Q: What is the target, and what is the starting design?

A: The target is a DUF4065 domain-containing protein from Flavobacterium, possibly just one domain of it, and the design is a 63-residue minibinder. All structures and binding outcomes here come from modeled complexes, not from measurement.

Target: MNTFNYKKSVQALNYLAVLEGGAINYMKALKLIWLSDRYHLRNHGRTITGDKYYALKNGPVASFTKDIIINKHITAEQNEYSSSFVSVNGYSLSSNSEPNAKVFSQKELEVINTIFDNYKAMDEFEISEFSHNFPEWKQYEEKIKRTGSSYVIDMNLFFENYKDNSNLFVNDKEELEEMKSYQKTFFPSFAIV

Starting binder: ASEKLKKALKYLQYQGEDDHPEDDRMHLIAIAKYLIENIEDNDDEDEEMKDKAKELLEKLEKQ

The two are predicted to dock like this:
């Protein structure tokens, strides 16, 4: 997997807040980020955020992005950057500065817009329940219910198809295997100066 | 050329269809340069792969 890019995570939160009218429930925002990373991974061979995903009671969660939102276990650099663009009060995340969309590629930004447009009608509870239909949560459902704990998601599960009304997560099997193969080739073994 | 280098080139080709921010583009440029330096010129396939990597490098540097 690509490494975590906190600037893309912060600006995705900021952008989603603007799309929602200036503020967004951050539990909903985290689910929209999960769907965006899932879509980008399946169609473009990498996640947008490079986040580490856990299966929690309320669905898959981008854990490093959540840490930024709740201001826990983050660097001073991450905190300073985040606080320049967004603020959190309770469960509400508000945009304080115009999103810097230049942190995204064209396709990354298109994916965020597509995901928002298709899922924006759901509130935080509805999208959490919706996330329970996905294999990356279902694989861990029994363990979560039994232990009350969270589990690191096997990212290969993001390549499983799930048919809903959008059809955004139904891809050709051969194309998915090709995209999956890039995960093993570039991120653990390819050094960059 | 190794399977690792072949897959790296194919990934770079897919990314070349996108308009990347500077930080991501610099990363892709580094991959393109690595391919050019490490693909040996042993056959026609290797030469074609190097030519593709050079073309992609030029495109990335001009964005």

Q: How does the binder sit?

A: Its first helix lays Lys4, Lys7, Ala8, Lys10 and Tyr11 along the target helix bearing Glu178, Tyr182, Thr185 and Phe186, while binder Gln15 hydrogen-bonds to target His44 and Arg46. A binder loop containing Asp18, Asp19 and Pro21 meets the target from Val103 to Lys107. On the binder's second helix, Asp24 pairs with target Lys8, and Ile31 and Tyr34 rest against target Phe190.

Q: What does Y14L+D24L do?

A: Predicted affinity is about the same, so the starting design remains the running best. Binder Tyr14 only grazes target Lys107, whereas leucine nestles against target His44 and Met179. Binder Leu24 leans on target Arg46, giving up aspartate's salt bridge to target Lys8 but escaping the like charge of target Glu108. Gains and losses may cancel.

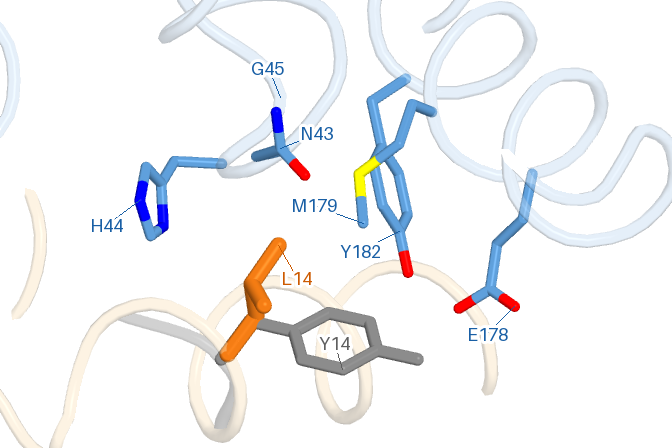
Y14L near target His44, Met179 and Tyr182, with the old side chain gray, the new one orange and target residues blue. The close-ups each come from a single predicted structure, whose polar contacts are dashed; the discussion ignores those that don't recur across predictions.

Q: And Y14H+D19E?

A: The calculation strongly favors this candidate, which becomes the running best. Binder His14 lies against target His44 and hydrogen-bonds to it and to the backbone of target Asn43. Binder Glu19 keeps aspartate's backbone hydrogen bond with target Gln106. Elsewhere, binder Lys7 picks up target Ser181 and binder His27 picks up target Phe190, while binder Lys10 loses its salt bridge to target Glu178. Histidine's polar ring is a plausible source of the gain, though neither substitution is isolated.

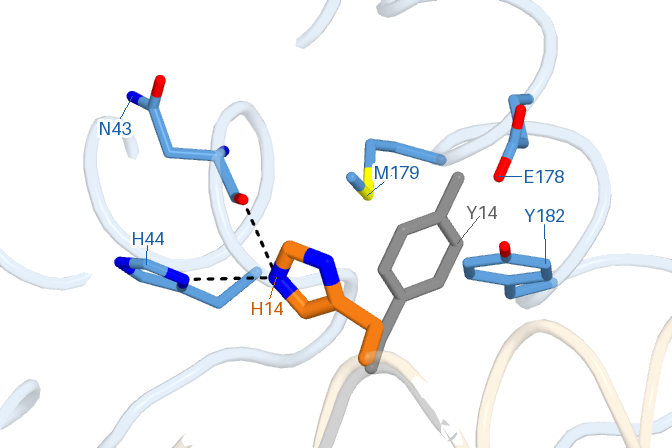
Y14H beside target Asn43, His44 and Met179.

Q: How does K10R+E19K fare?

A: The model sees no real change in affinity, and the pair is left behind. Binder Arg10 forms a salt bridge with target Glu178 and packs against target Tyr182, both of which lysine hardly reaches. Binder Lys19 retains the backbone bond to target Gln106 and adds packing there. These extra contacts bring no evident benefit.

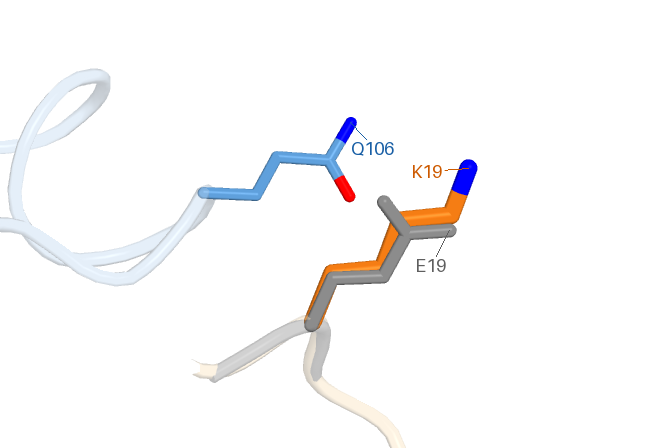
E19K next to target Gln106.

Q: What about D24E+H27E?

A: Predicted affinity is lower, so the running best stands. Binder Glu24, like aspartate, pairs with target Lys8 while sitting near target Glu108. Binder Glu27 abandons histidine's contact with target Phe190, and binder Lys7 leaves target Phe186, although binder Ile31 gains target Phe187. Lost packing or added negative charge could be responsible.

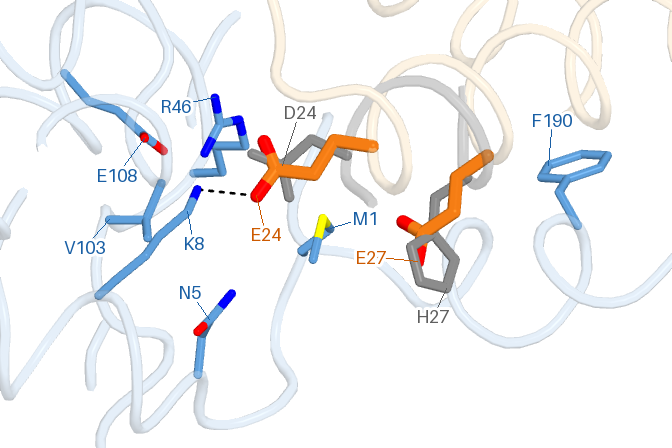
D24E+H27E with target Lys8, Glu108 and Phe190.

Q: What comes of Q15L+I31V?

A: This candidate is much less likely to bind, by the model, and is dropped. Leucine cannot make binder Gln15's hydrogen bonds to target Arg46 and the backbone of target His44, and only brushes those residues. Binder Val31 packs against target Phe186 and Phe190, where isoleucine has no lasting contact. The missing hydrogen bonds seem the likelier cause.

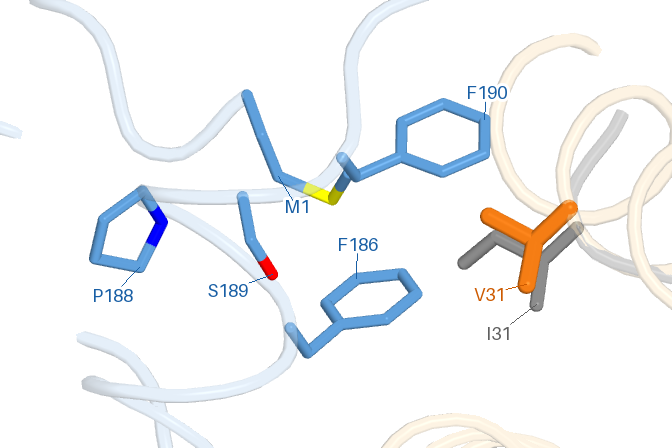
I31V near target Phe186 and Phe190.

Q: And D18L+I31S?

A: The calculation heavily disfavors it, and it is discarded. The model cannot place this binder reliably, so only the old contacts offer clues. Binder Asp18 hydrogen-bonds to target Ser105 and the backbone of target Gln106 and Lys107, which a leucine side chain cannot do. Binder Ile31 has no stable target contact, but serine there might weaken the binder's own helix.

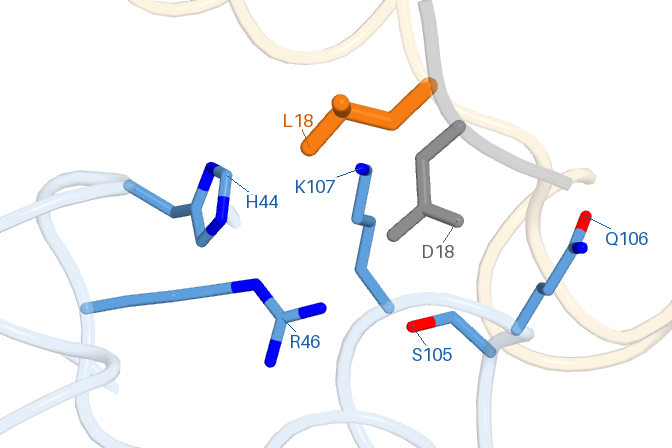
D18L with target Ser105, Gln106 and Lys107.

Q: What happens with K4R+E19K?

A: Predicted affinity is higher, and both substitutions join the running best. The contacts do not explain why. Binder Arg4, much like lysine, only skims target Thr185, and binder Lys19 keeps the backbone bond to target Gln106. Binder Lys7 shifts from target Phe186 to Thr185, while binder Ala8 and His27 lose packing.

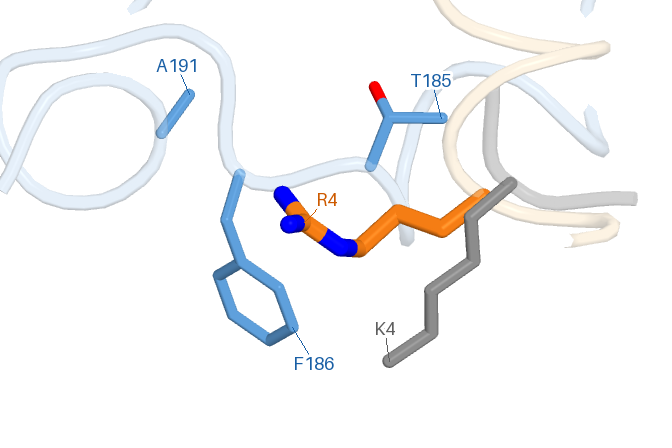
K4R near target Thr185 and Phe186.

Q: How does R4Y+L28A compare?

A: It is predicted to be very harmful and is not kept. No dependable binding arrangement emerges. Tyrosine removes the charge from binder Arg4, which has only a glancing contact with target Thr185, and alanine shortens binder Leu28, which rests on target Met1. Either loss might matter.

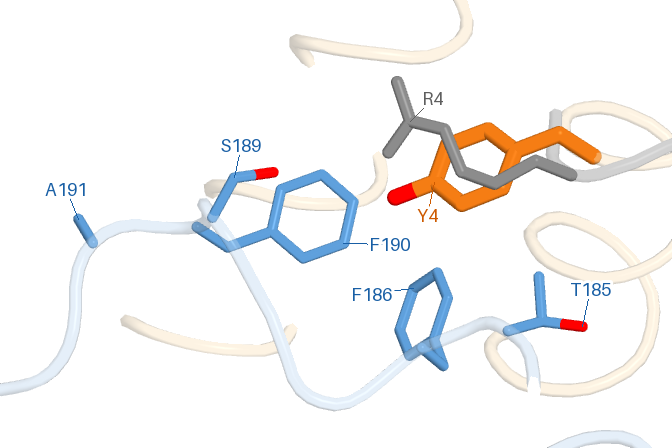
R4Y with target Thr185, Phe186 and Phe190.

Q: What does K7V+K10R give?

A: The pair is expected to enhance affinity and is carried forward. Binder Val7 packs against target Ser181 and Tyr182, where lysine meets Ser181 and Thr185. Binder Arg10 trades lysine's contact with target Tyr182 for a salt bridge to target Glu178. Binder Tyr11 gains target Thr185, and binder His14 gains target Tyr182. Compact valine may let the helices settle together; since K10R also appears in a neutral pair, arginine's benefit may depend on its neighbors.

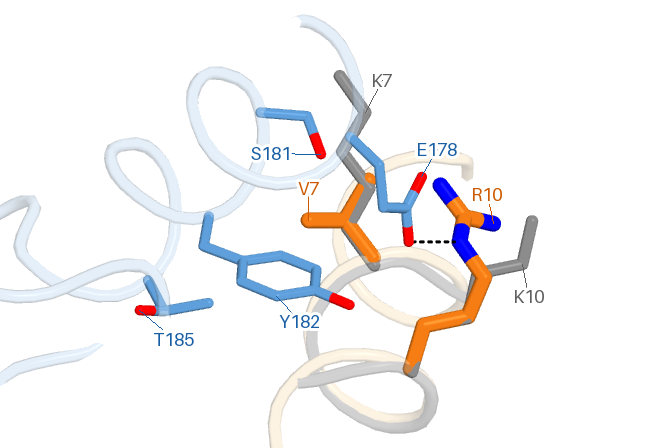
K7V+K10R against target Glu178, Ser181, Tyr182 and Thr185.

Q: And R4E+R10W?

A: Predicted affinity is far lower, with no trustworthy placement of the binder, so the running best holds. In that design, binder Arg4 now hydrogen-bonds to target Ser189 and lies against target Phe190. Glutamate reverses its charge, while tryptophan cannot reproduce binder Arg10's salt bridge to target Glu178. Both could contribute.

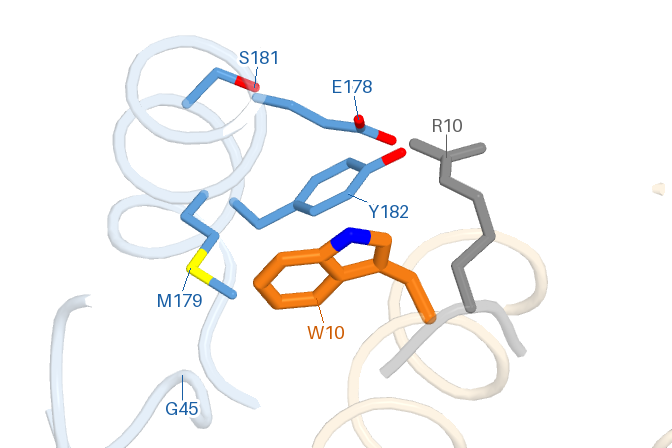
R10W near target Glu178, Met179 and Tyr182.

Q: What about R4H+R10F?

A: By the model, binding is much less likely, and the candidate is set aside. Binder His4 loses arginine's hold on target Ser189 and Phe190, scarcely reaching target Thr185. Binder Phe10 packs against target Glu175, Glu178 and Met179 but forms no salt bridge, and binder His14 loses its bond to target Asn43. An aromatic ring seems a poor match for that acidic patch.

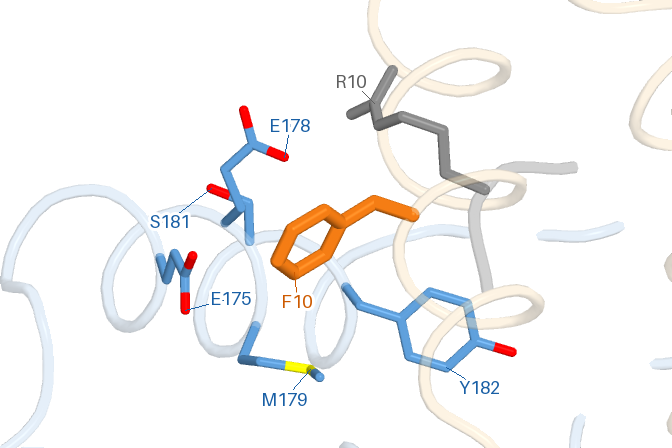
R10F beside target Glu175, Glu178 and Met179.

Q: How does R4M+A30Y turn out?

A: It is expected to reduce affinity sharply and goes no further. The model leaves the binder's position uncertain. Methionine is long but cannot donate binder Arg4's hydrogen bond to target Ser189. Tyrosine adds considerable bulk where binder Ala30 just brushes target Val193, so crowding is also possible.

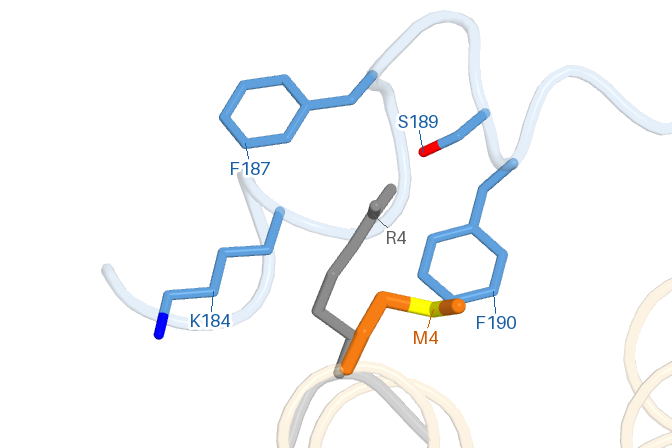
R4M, laid onto the earlier design's pose, near target Ser189 and Phe190.

Q: And R10E+H14F?

A: This pair is strongly disfavored by the calculation and is not adopted. Binder Glu10 puts a negative charge beside target Glu178, replacing attraction with likely repulsion. Binder Phe14 still packs against target His44 and Met179, but lacks histidine's hydrogen bonds to target Asn43 and His44. Packing alone apparently cannot make up for these polar interactions.

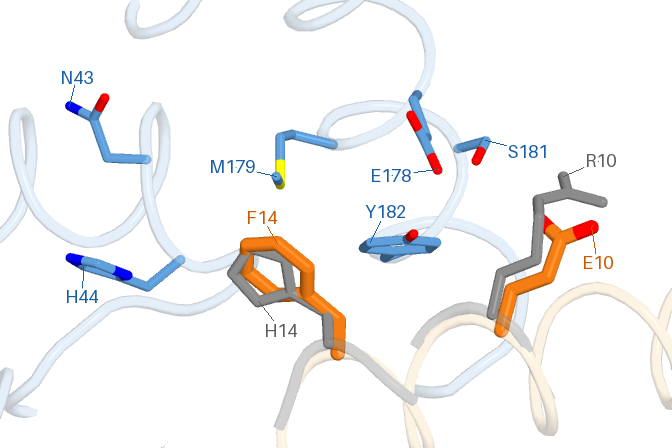
R10E+H14F with target Asn43, His44, Glu178 and Met179.

Q: What is the result of R10L+P21E?

A: Predicted affinity falls a long way, leaving the running best unchanged. Binder Leu10 touches target Tyr182 but forfeits the salt bridge to target Glu178. Binder Pro21 fits against target Val103, Phe104 and Ser105, whereas glutamate keeps only Val103. Losing proline's rigid ring may also loosen the binder loop.

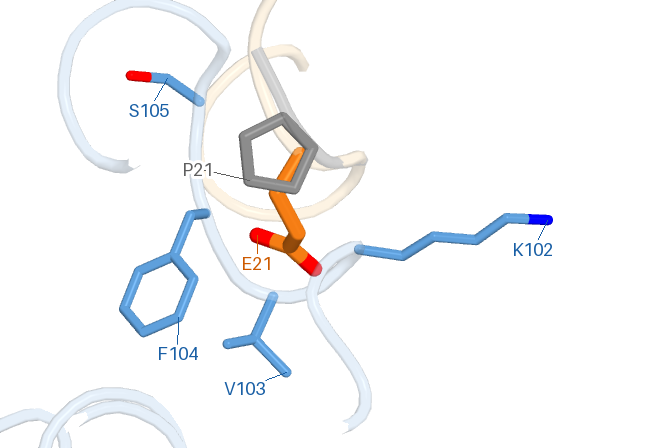
P21E against target Val103, Phe104 and Ser105.

Q: What does L5F+D18E do?

A: The model finds it less likely to bind, so it is passed over. Neither leucine nor phenylalanine at binder position 5 holds a target contact. Binder Glu18 preserves aspartate's hydrogen bonds to target Ser105, Gln106 and Lys107. However, binder Lys19 loses its backbone bond to target Gln106, and binder His14 slips off target Met179 and Tyr182. Either larger side chain may nudge its neighbors out of place.

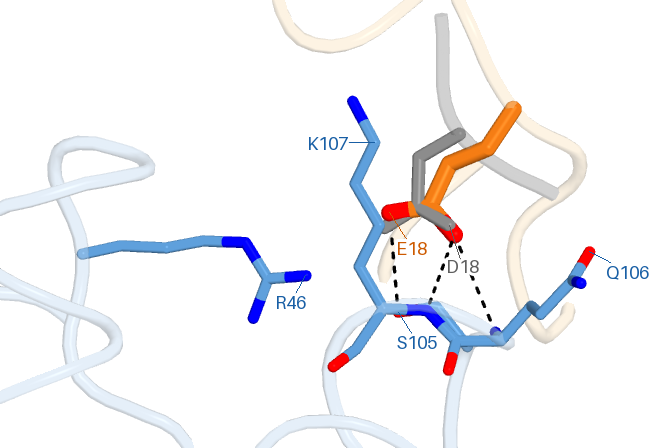
D18E with target Ser105, Gln106 and Lys107.

Q: And V7I+Q15R?

A: The substitutions are predicted to be very harmful together and are not retained. Binder Ile7 meets target Ser181 and Tyr182 just as valine does. Binder Arg15 loses glutamine's hydrogen bonds and brings a positive charge up to target Arg46, while binder Ala8, Tyr11 and His14 shed some packing. As with Q15L, suspicion falls on the loss of glutamine.

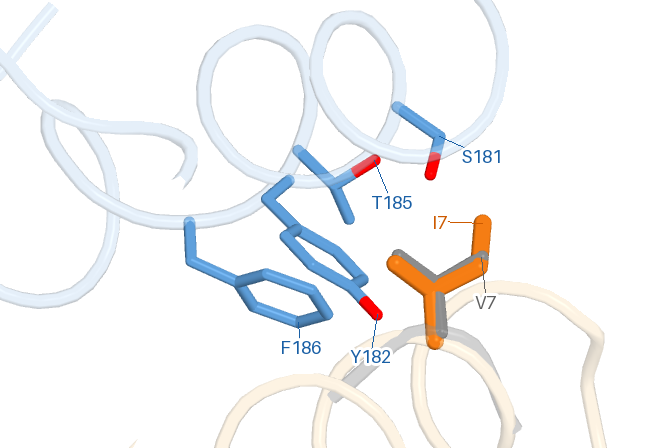
V7I beside target Ser181 and Tyr182.

Q: How does A30K+Y34G fare?

A: It is predicted to be harmless but no improvement, so the running best stays. Binder Lys30 lacks alanine's faint contact with target Val193, and glycine removes binder Tyr34's packing against target Phe190. Binder Tyr11 and His14 also lose some packing. These contacts seem dispensable here.

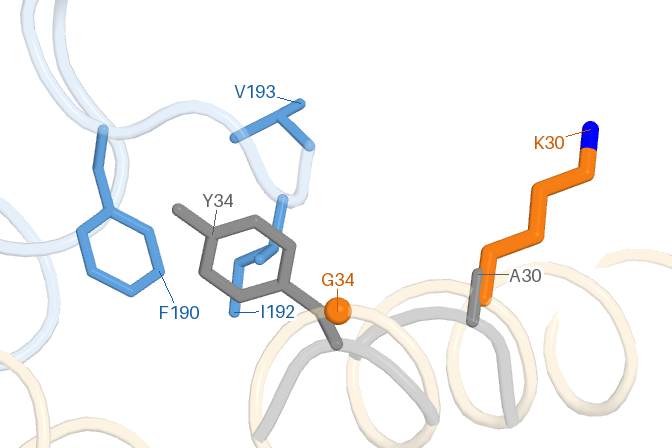
A30K+Y34G near target Phe190 and Val193.

Q: What about K19L+A30N?

A: Predicted affinity is essentially level, and neither substitution is taken up. Binder Leu19 keeps lysine's backbone bond to target Gln106 and adds packing there, while binder Asn30 has no lasting contact in place of alanine's touch on target Val193. A backbone bond can survive many side chains, which probably explains the tolerance at position 19.

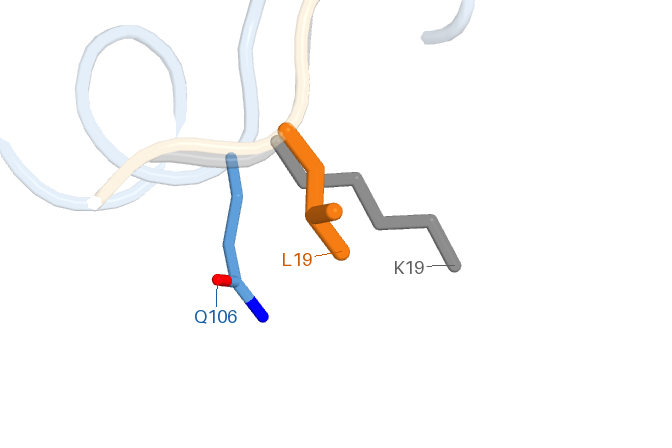
K19L next to target Gln106.

Q: Which design comes out best overall?

A: It is the candidate reached with K7V+K10R, which differs from the start by K4R+K7V+K10R+Y14H+D19K. Its predicted affinity is far higher than the starting design's, and its interface is modeled with confidence.

Final binder: ASERLKVALRYLQHQGEDKHPEDDRMHLIAIAKYLIENIEDNDDEDEEMKDKAKELLEKLEKQ

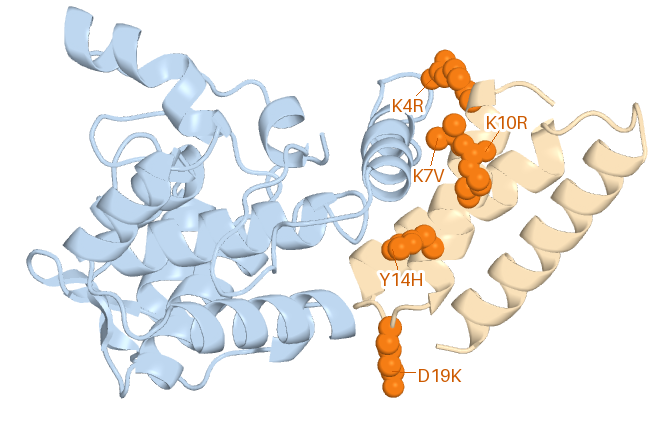
The whole final complex, with the target pale blue, the binder pale orange and side chains that differ from the start as orange spheres.

Q: What does this target want from a binder?

A: Substitutions come in pairs, so individual roles are inferred. Along the binder's first helix, the predictions favor Arg4 reaching target Ser189 and Phe190, compact Val7 against target Ser181 and Tyr182, and a positive residue at position 10 facing target Glu178. Binder Tyr11 covers target Tyr182, Thr185 and Phe186, though it is never varied. Hydrogen bonding is favored from binder His14 and Gln15 to target Asn43, His44 and Arg46, as are binder Asp18 and Pro21 against the target stretch from Val103 to Lys107.

Binder positions 19 and 34 appear tolerant, as does 30 with lysine or asparagine. The predictions argue against replacing Arg4, putting acidic or hydrophobic residues at position 10, facing target Arg46 with a positive charge, or trading the hydrogen bonds of His14, Gln15 and Asp18 for nonpolar bulk.